Scientist: The target is a DNA-binding domain-containing protein from Pseudomonadota.

Target sequence: MSPDAMAFTAYQSAFAARIRAPRGAPLPLGAPARRMRVYEELLFNNLEGFLLACYPITREILGVQAWRRTVRRFFIECRCPSPWFRDLPKTFLDWIEPEAAGLFPSRPWLAEFMHYEWLELDVFIAPDEVERARIDPQGDLLTGRPALAPGARLACYRYPVHRIGPARPPEAAAATPYCYLLFRDDADAVRFILLNPLAAHLIALLRTHSCSGREALARLAGETRPENFFTYLTAGEGLLREMRAQGAVLGTWSET

Starting minibinder: EVEVETETEGNVTLSRRRITSDDSTPTVYIYRFKSDDGNDDNDLYIIIIEEKVKGKTTYRVFIFPSNSGFFFFFFLLVVEN

In silico complex, binder last:
Amino acid sequence: MSPDAMAFTAYQSAFAARIRAPRGAPLPLGAPARRMRVYEELLFNNLEGFLLACYPITREILGVQAWRRTVRRFFIECRCPSPWFRDLPKTFLDWIEPEAAGLFPSRPWLAEFMHYEWLELDVFIAPDEVERARIDPQGDLLTGRPALAPGARLACYRYPVHRIGPARPPEAAAATPYCYLLFRDDADAVRFILLNPLAAHLIALLRTHSCSGREALARLAGETRPENFFTYLTAGEGLLREMRAQGAVLGTWSET
Amino acid sequence: EVEVETETEGNVTLSRRRITSDDSTPTVYIYRFKSDDGNDDNDLYIIIIEEKVKGKTTYRVFIFPSNSGFFFFFFLLVVEN
């Protein structure tokens, strides 16, 4: 095979198009058909395997045959190819979310469960941008600005995705969402915490605002209108202390 | 329930995922090799998928350089009985 027959980028595009849809795309210049069929099978198996690394429980739920048909359809239909292989699991998820009702009508929870599976990988590979020298691990969580662990993500689902599995009964959607905090602890382990509603709202505010714990709780108190604000602050501080004990909160940011 | 076991030795972090049922669902191992420069875009990842099919154990191995404009990977299939 000679890349000299075409520009490297154009050759890559033609090769990828053929792999995605072997019957519908022209062969790249200089590639024999027999050798191309071997490459097509190897590339599909690699891409399917990488998706499997992210979605092993989804594959078990669907079964091997349904899984492979779905992956093949995605490979044919995907219109937003990133050249970055690490983006493929999210691209697959984004493709499946609008298609899930048609493809899996008996599994309305599937897209949320796949998002939950994907999120573990996304948190594991997230950059660690936390400058720990600027964090006081003993800082006051109410007066200081709490610092979240690297990769911290809040995910809220209608379905209890932590209970979904291959041999599990179907789950119904809940009136109140199930919210999870994912983060990396100090050993780089991805941790999952199911949050009560106060903790979920508190984390949501701390992720989106540069504020103290007291300021976040005061804002939530304006919404919830607690009967005793002191008791409310004590409960909120307890949640923040628990999150620090679990490694989700590292301490407070130092003033600079 | 997904079990995640994490082990760190120097610059290497192992994360292992498996289903807690007794089915033969794939075990996924993800190795993260942190770069010396603190730039997470330079971290190297190795992913190993271990799967038992009809009593045979198979492995699929993926290697991801973290700073390439393309994904370049080596696929290594190792079958053990």

Colleague: Every structure here, and every gain, loss or tie, is computed rather than measured.

Scientist: The first candidate puts alanine in place of the binder's Ile30, a strand residue resting against the target's Phe124. What happens?

Colleague: It is predicted to diminish binding, and no reliable pose emerges. Alanine is probably too short to cover that aromatic ring.

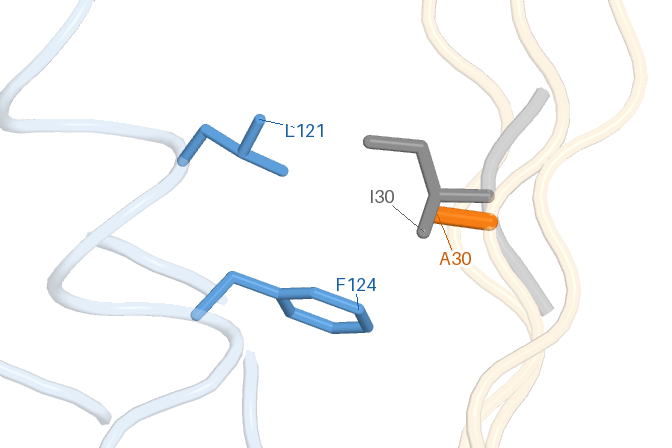
Alanine in place of Ile30 near Leu121 and Phe124, with the old side chain gray, the new one orange and target residues blue. Here and below, any dashes link polar atoms that lie close in one sampled model; the text counts only contacts that most of the models share.

Scientist: What about isoleucine in place of Thr6, glutamine in place of Val28, phenylalanine in place of Tyr45 and phenylalanine in place of Gly69? The originals touch, respectively, the target's Ala189, Ala53, Phe124 with Ile125, and, faintly, Trp84.

Colleague: This scores below the incumbent, still the starting design. Its placement is uncertain, and no single mutation can be blamed.

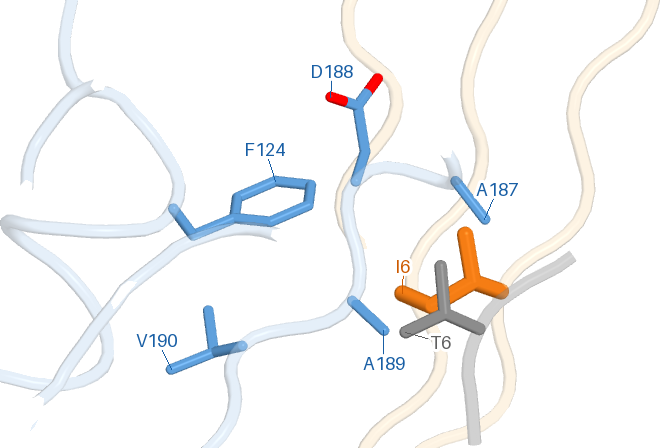
Isoleucine in place of Thr6, with target Phe124, Ala187, Asp188, Ala189 and Val190.

Scientist: And arginine in place of Ser15, on the second strand against the target's Phe124?

Colleague: That is predicted to boost binding and becomes the incumbent. Arginine keeps the Phe124 contact and forms a salt bridge with the target's Glu120. Reaching this helical acid seems to outweigh losses elsewhere, including binder Arg17's hydrogen bond to the target's Cys54 backbone.

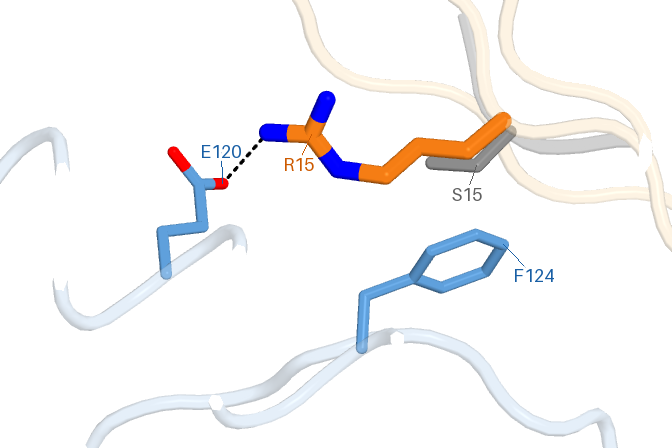
Arginine in place of Ser15, with target Glu120 and Phe124.

Scientist: How about isoleucine in place of Phe71, a loop residue touching the target's Phe85?

Colleague: It scores level with the incumbent and is set aside. Isoleucine also meets Phe85, so an aromatic ring appears unnecessary.

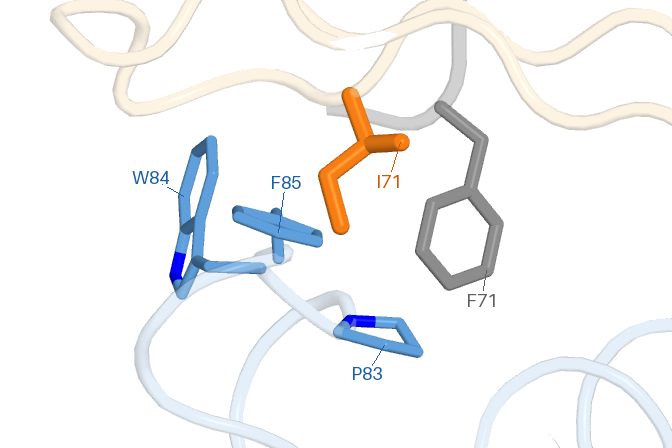
Isoleucine in place of Phe71 near target Pro83, Trp84 and Phe85, with the old binder overlaid on the new pose.

Scientist: And alanine in place of Ser66, whose loop backbone hydrogen-bonds to the target's Arg86?

Colleague: Predicted binding is essentially unchanged, so serine stays. The bond survives, as it needs no side-chain hydroxyl.

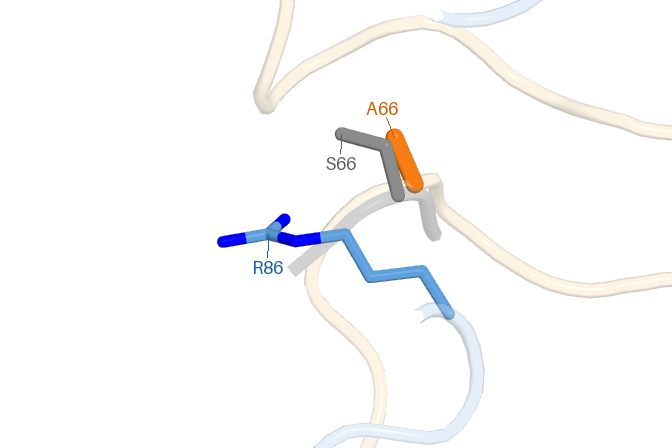
Alanine in place of Ser66, with target Arg86.

Scientist: Take methionine in place of Ile49, valine in place of Glu51, methionine in place of Arg60 and tyrosine in place of Phe71. On the target, Ile49 touches Gly49, Leu52 and Ala53; the charged residues pair with Arg59 and Glu48, respectively; and the ring meets Phe85.

Colleague: The set is predicted to destabilize the complex greatly, leaving no dependable pose, and is dropped. Removing those salt bridges may contribute, but the effects can't be separated.

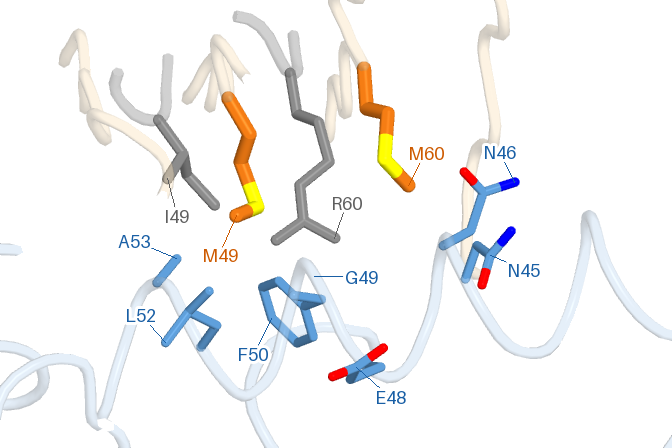
Methionine in place of Ile49 and of Arg60, with target residues including Glu48, Gly49, Leu52 and Ala53.

Scientist: What of leucine in place of Pro26, which grazes the target's Leu52 and Arg59 from the third strand?

Colleague: It scores far above the incumbent and replaces it. Leucine settles against the target's Leu52 and Pro56, probably covering a nonpolar helical patch that proline hardly reaches. It may also suit a strand better.

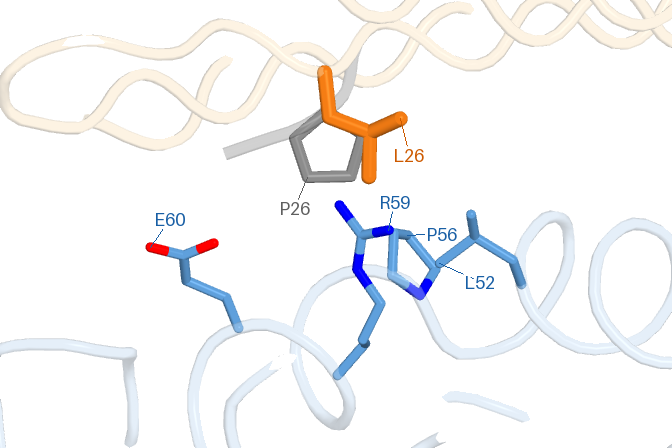
Leucine in place of Pro26, with target Leu52, Pro56, Arg59 and Glu60.

Scientist: Consider lysine in place of each of Glu1, Leu26 and Glu51, plus valine in place of Ile49. On the target, Glu1 brushes Pro166 and Ala167, Leu26 covers Leu52 and Pro56, Glu51 pairs with Arg59, and Ile49 meets Gly49 and Leu52.

Colleague: This is predicted to diminish binding sharply and is discarded. With no trustworthy pose, I can only suspect the charge on the nonpolar patch, or repulsion from Arg59.

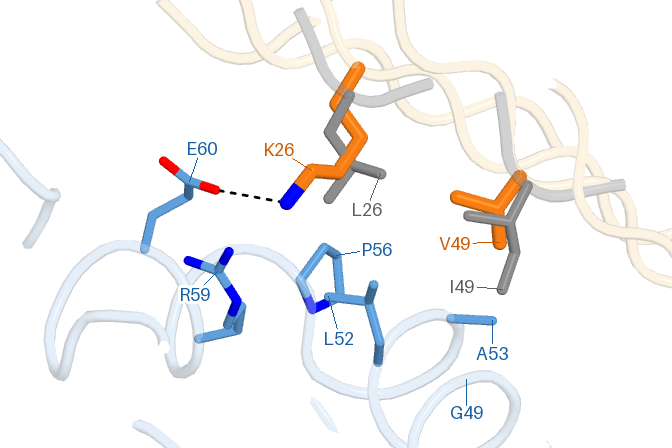
Lysine in place of Leu26 and valine in place of Ile49, with target residues including Leu52, Pro56 and Arg59.

Scientist: Now arginine in place of Glu1, threonine in place of Asp40, aspartate in place of Glu51 and leucine in place of Phe70? Glu1 skims the target, while the others contact its Pro127, Arg59 and Pro83, respectively.

Colleague: The candidate ties with the incumbent, which stays. Arg1 finds no lasting partner, but the rest keep theirs, including the salt bridge, which may explain the tie.

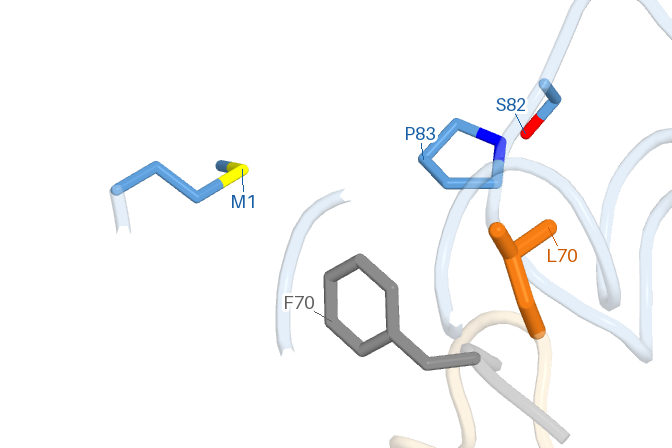
Leucine in place of Phe70, with target Met1, Ser82 and Pro83.

Scientist: What does valine in place of Ile49 do alone? That fourth-strand isoleucine lies against the target's Gly49 and Leu52.

Colleague: Predicted binding hardly moves, and isoleucine is retained. Valine shifts to the target's Ala53, apparently an adequate nonpolar contact. That points to the lysines in the earlier combination.

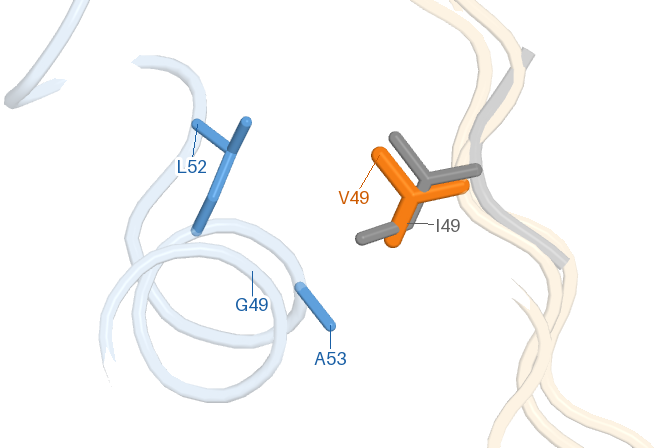
Valine in place of Ile49, with target Gly49, Leu52 and Ala53.

Scientist: And asparagine in place of Arg32? This strand arginine leans on the target's Phe124 and hydrogen-bonds to the backbone of Phe124 and Ala126, though it lies near the target's like-charged Arg184.

Colleague: It is predicted to destabilize the complex and is rejected. Asparagine makes no persistent contact. Arginine's reach and hydrogen bonds are probably worth more than any repulsion costs.

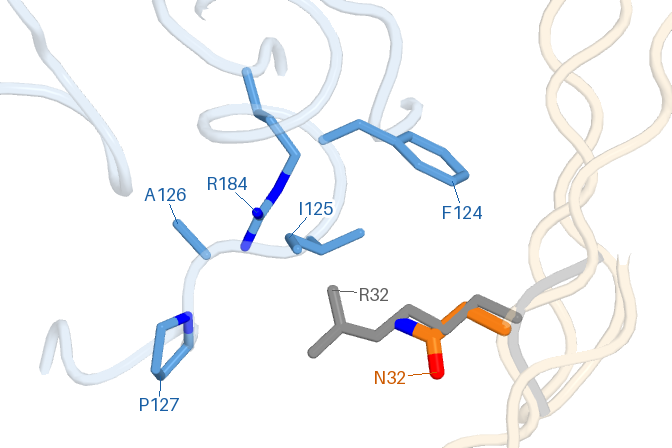
Asparagine in place of Arg32, with target Phe124, Ile125, Ala126, Pro127 and Arg184.

Scientist: How does leucine in place of Asn67 fare, where the loop touches the target's Trp84?

Colleague: It scores about even and isn't adopted. Leucine meets the target's Phe85 and Arg86 instead, seemingly an equal trade.

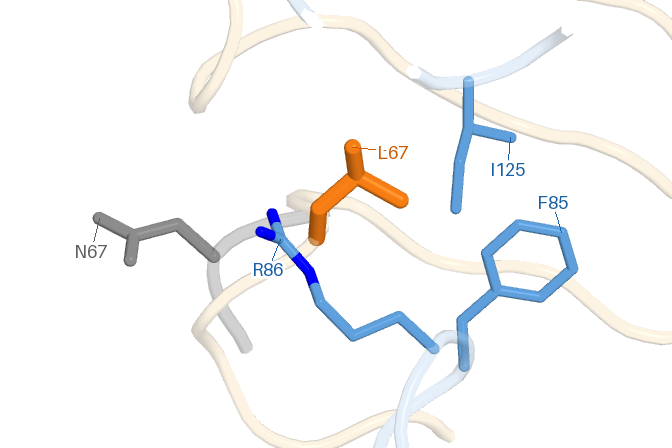
Leucine in place of Asn67 near target Phe85, Arg86 and Ile125, with the old binder overlaid on the new pose.

Scientist: What about glutamine in place of Ser66, which now only skims the target's Trp84 and Arg86?

Colleague: Predicted stability stays about the same, so the incumbent stands. Glutamine rests on Arg86 and hydrogen-bonds to it and to the target's Ile125 backbone. The contacts don't explain why this brings no gain.

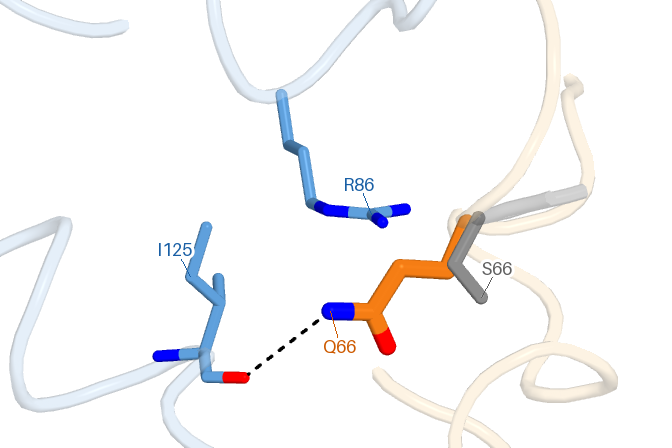
Glutamine in place of Ser66, with target Arg86 and Ile125.

Scientist: And lysine in place of Ile49, against the target's Gly49 and Leu52?

Colleague: That scores far below the incumbent, with no credible pose. Since valine is tolerated, the likely problem is burying a long, charged side chain against a nonpolar helix face.

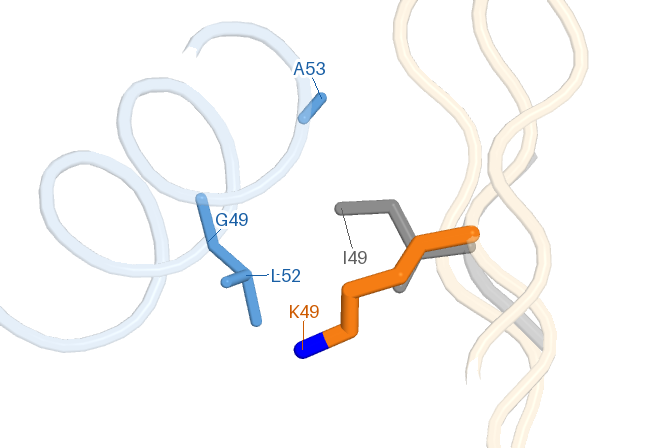
Lysine in place of Ile49, with target Gly49, Leu52 and Ala53.

Scientist: What about lysine in place of Phe71, now in only slight contact with the target's Phe85?

Colleague: Binding is predicted to hold steady, and the mutation isn't kept. Lysine lies against the target's Trp84. This loop position is probably exposed enough to accept a charge.

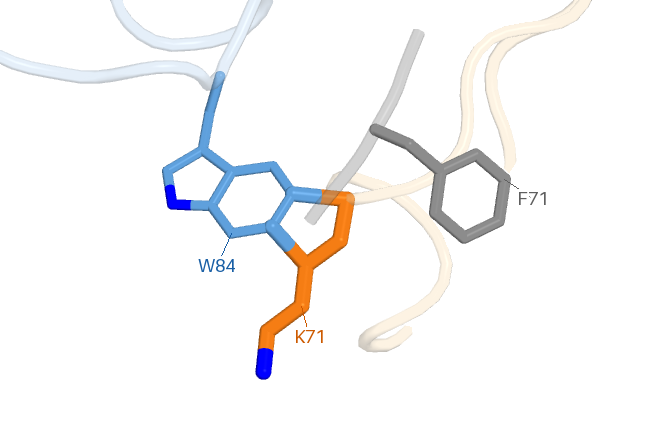
Lysine in place of Phe71 near target Trp84, with the old binder overlaid on the new pose.

Scientist: Suppose we put serine in place of Asp40, alanine in place of Ser66, isoleucine in place of Phe71 and glutamine in place of Phe74. On the target, Asp40 touches Pro127, Ser66 grazes Trp84 and Arg86, Phe71 brushes Phe85, and Phe74 meets Asn46.

Colleague: Together they are predicted to stabilize the complex, and all are kept. Ser40 holds Pro127, Ala66's backbone bonds to Arg86, Ile71 contacts Phe85, and Gln74 has no stable partner. Binder Lys34 and Asp41 gain salt bridges to target Asp128 and Arg86, which may help. No mutation earns individual credit, and Ala66 and Ile71 were each neutral on an earlier incumbent.

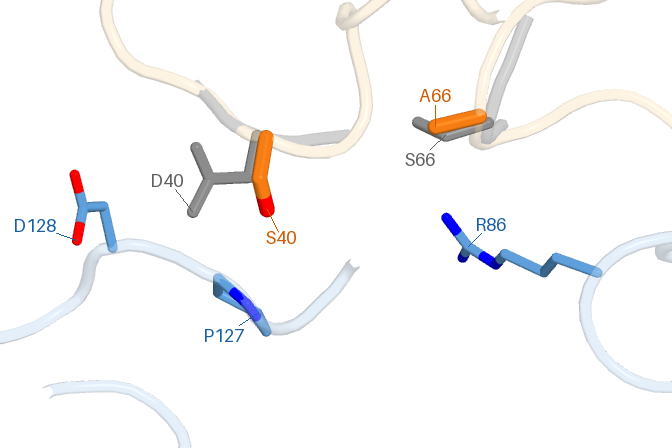
Serine in place of Asp40 and alanine in place of Ser66, with target Arg86, Pro127 and Asp128.

Scientist: Which design is best overall?

Colleague: That one, carrying Arg15, Leu26, Ser40, Ala66, Ile71 and Gln74. It scores far above the start, with a confidently predicted interface.

Final sequence: EVEVETETEGNVTLRRRRITSDDSTLTVYIYRFKSDDGNSDNDLYIIIIEEKVKGKTTYRVFIFPANSGFIFFQFLLVVEN

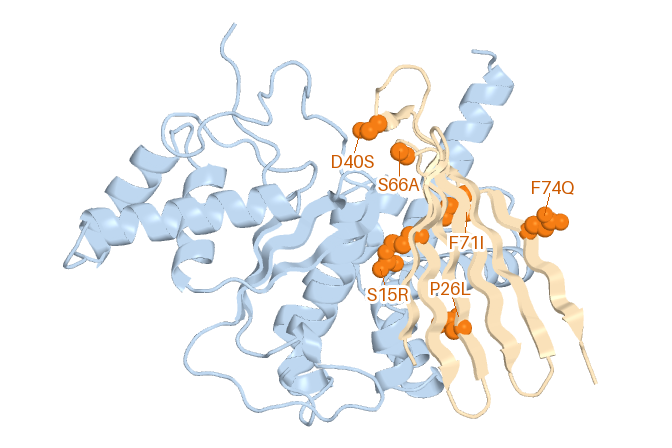
The final complex, with the target pale blue, the binder pale orange and side chains that differ from the start as orange spheres.

Scientist: So what does this target want from a binder?

Colleague: The predictions favor strands that lay nonpolar side chains on its helices: leucine at binder position 26 against Leu52 and Pro56, isoleucine or valine at 49 near Gly49, Leu52 and Ala53, and isoleucine at 30 against Phe124. They also favor arginine at binder position 15 to reach Glu120, and at 32 to bond with the backbone of Phe124 and Ala126.

The best design keeps salt bridges from binder Arg17, Glu51 and Arg60, though none is tested alone. Binder loop positions 66, 67 and 71 appear tolerant. The predictions argue against shortening the binder's Ile30 or Arg32, against lysine at 49 and, less certainly, against a charge at 26.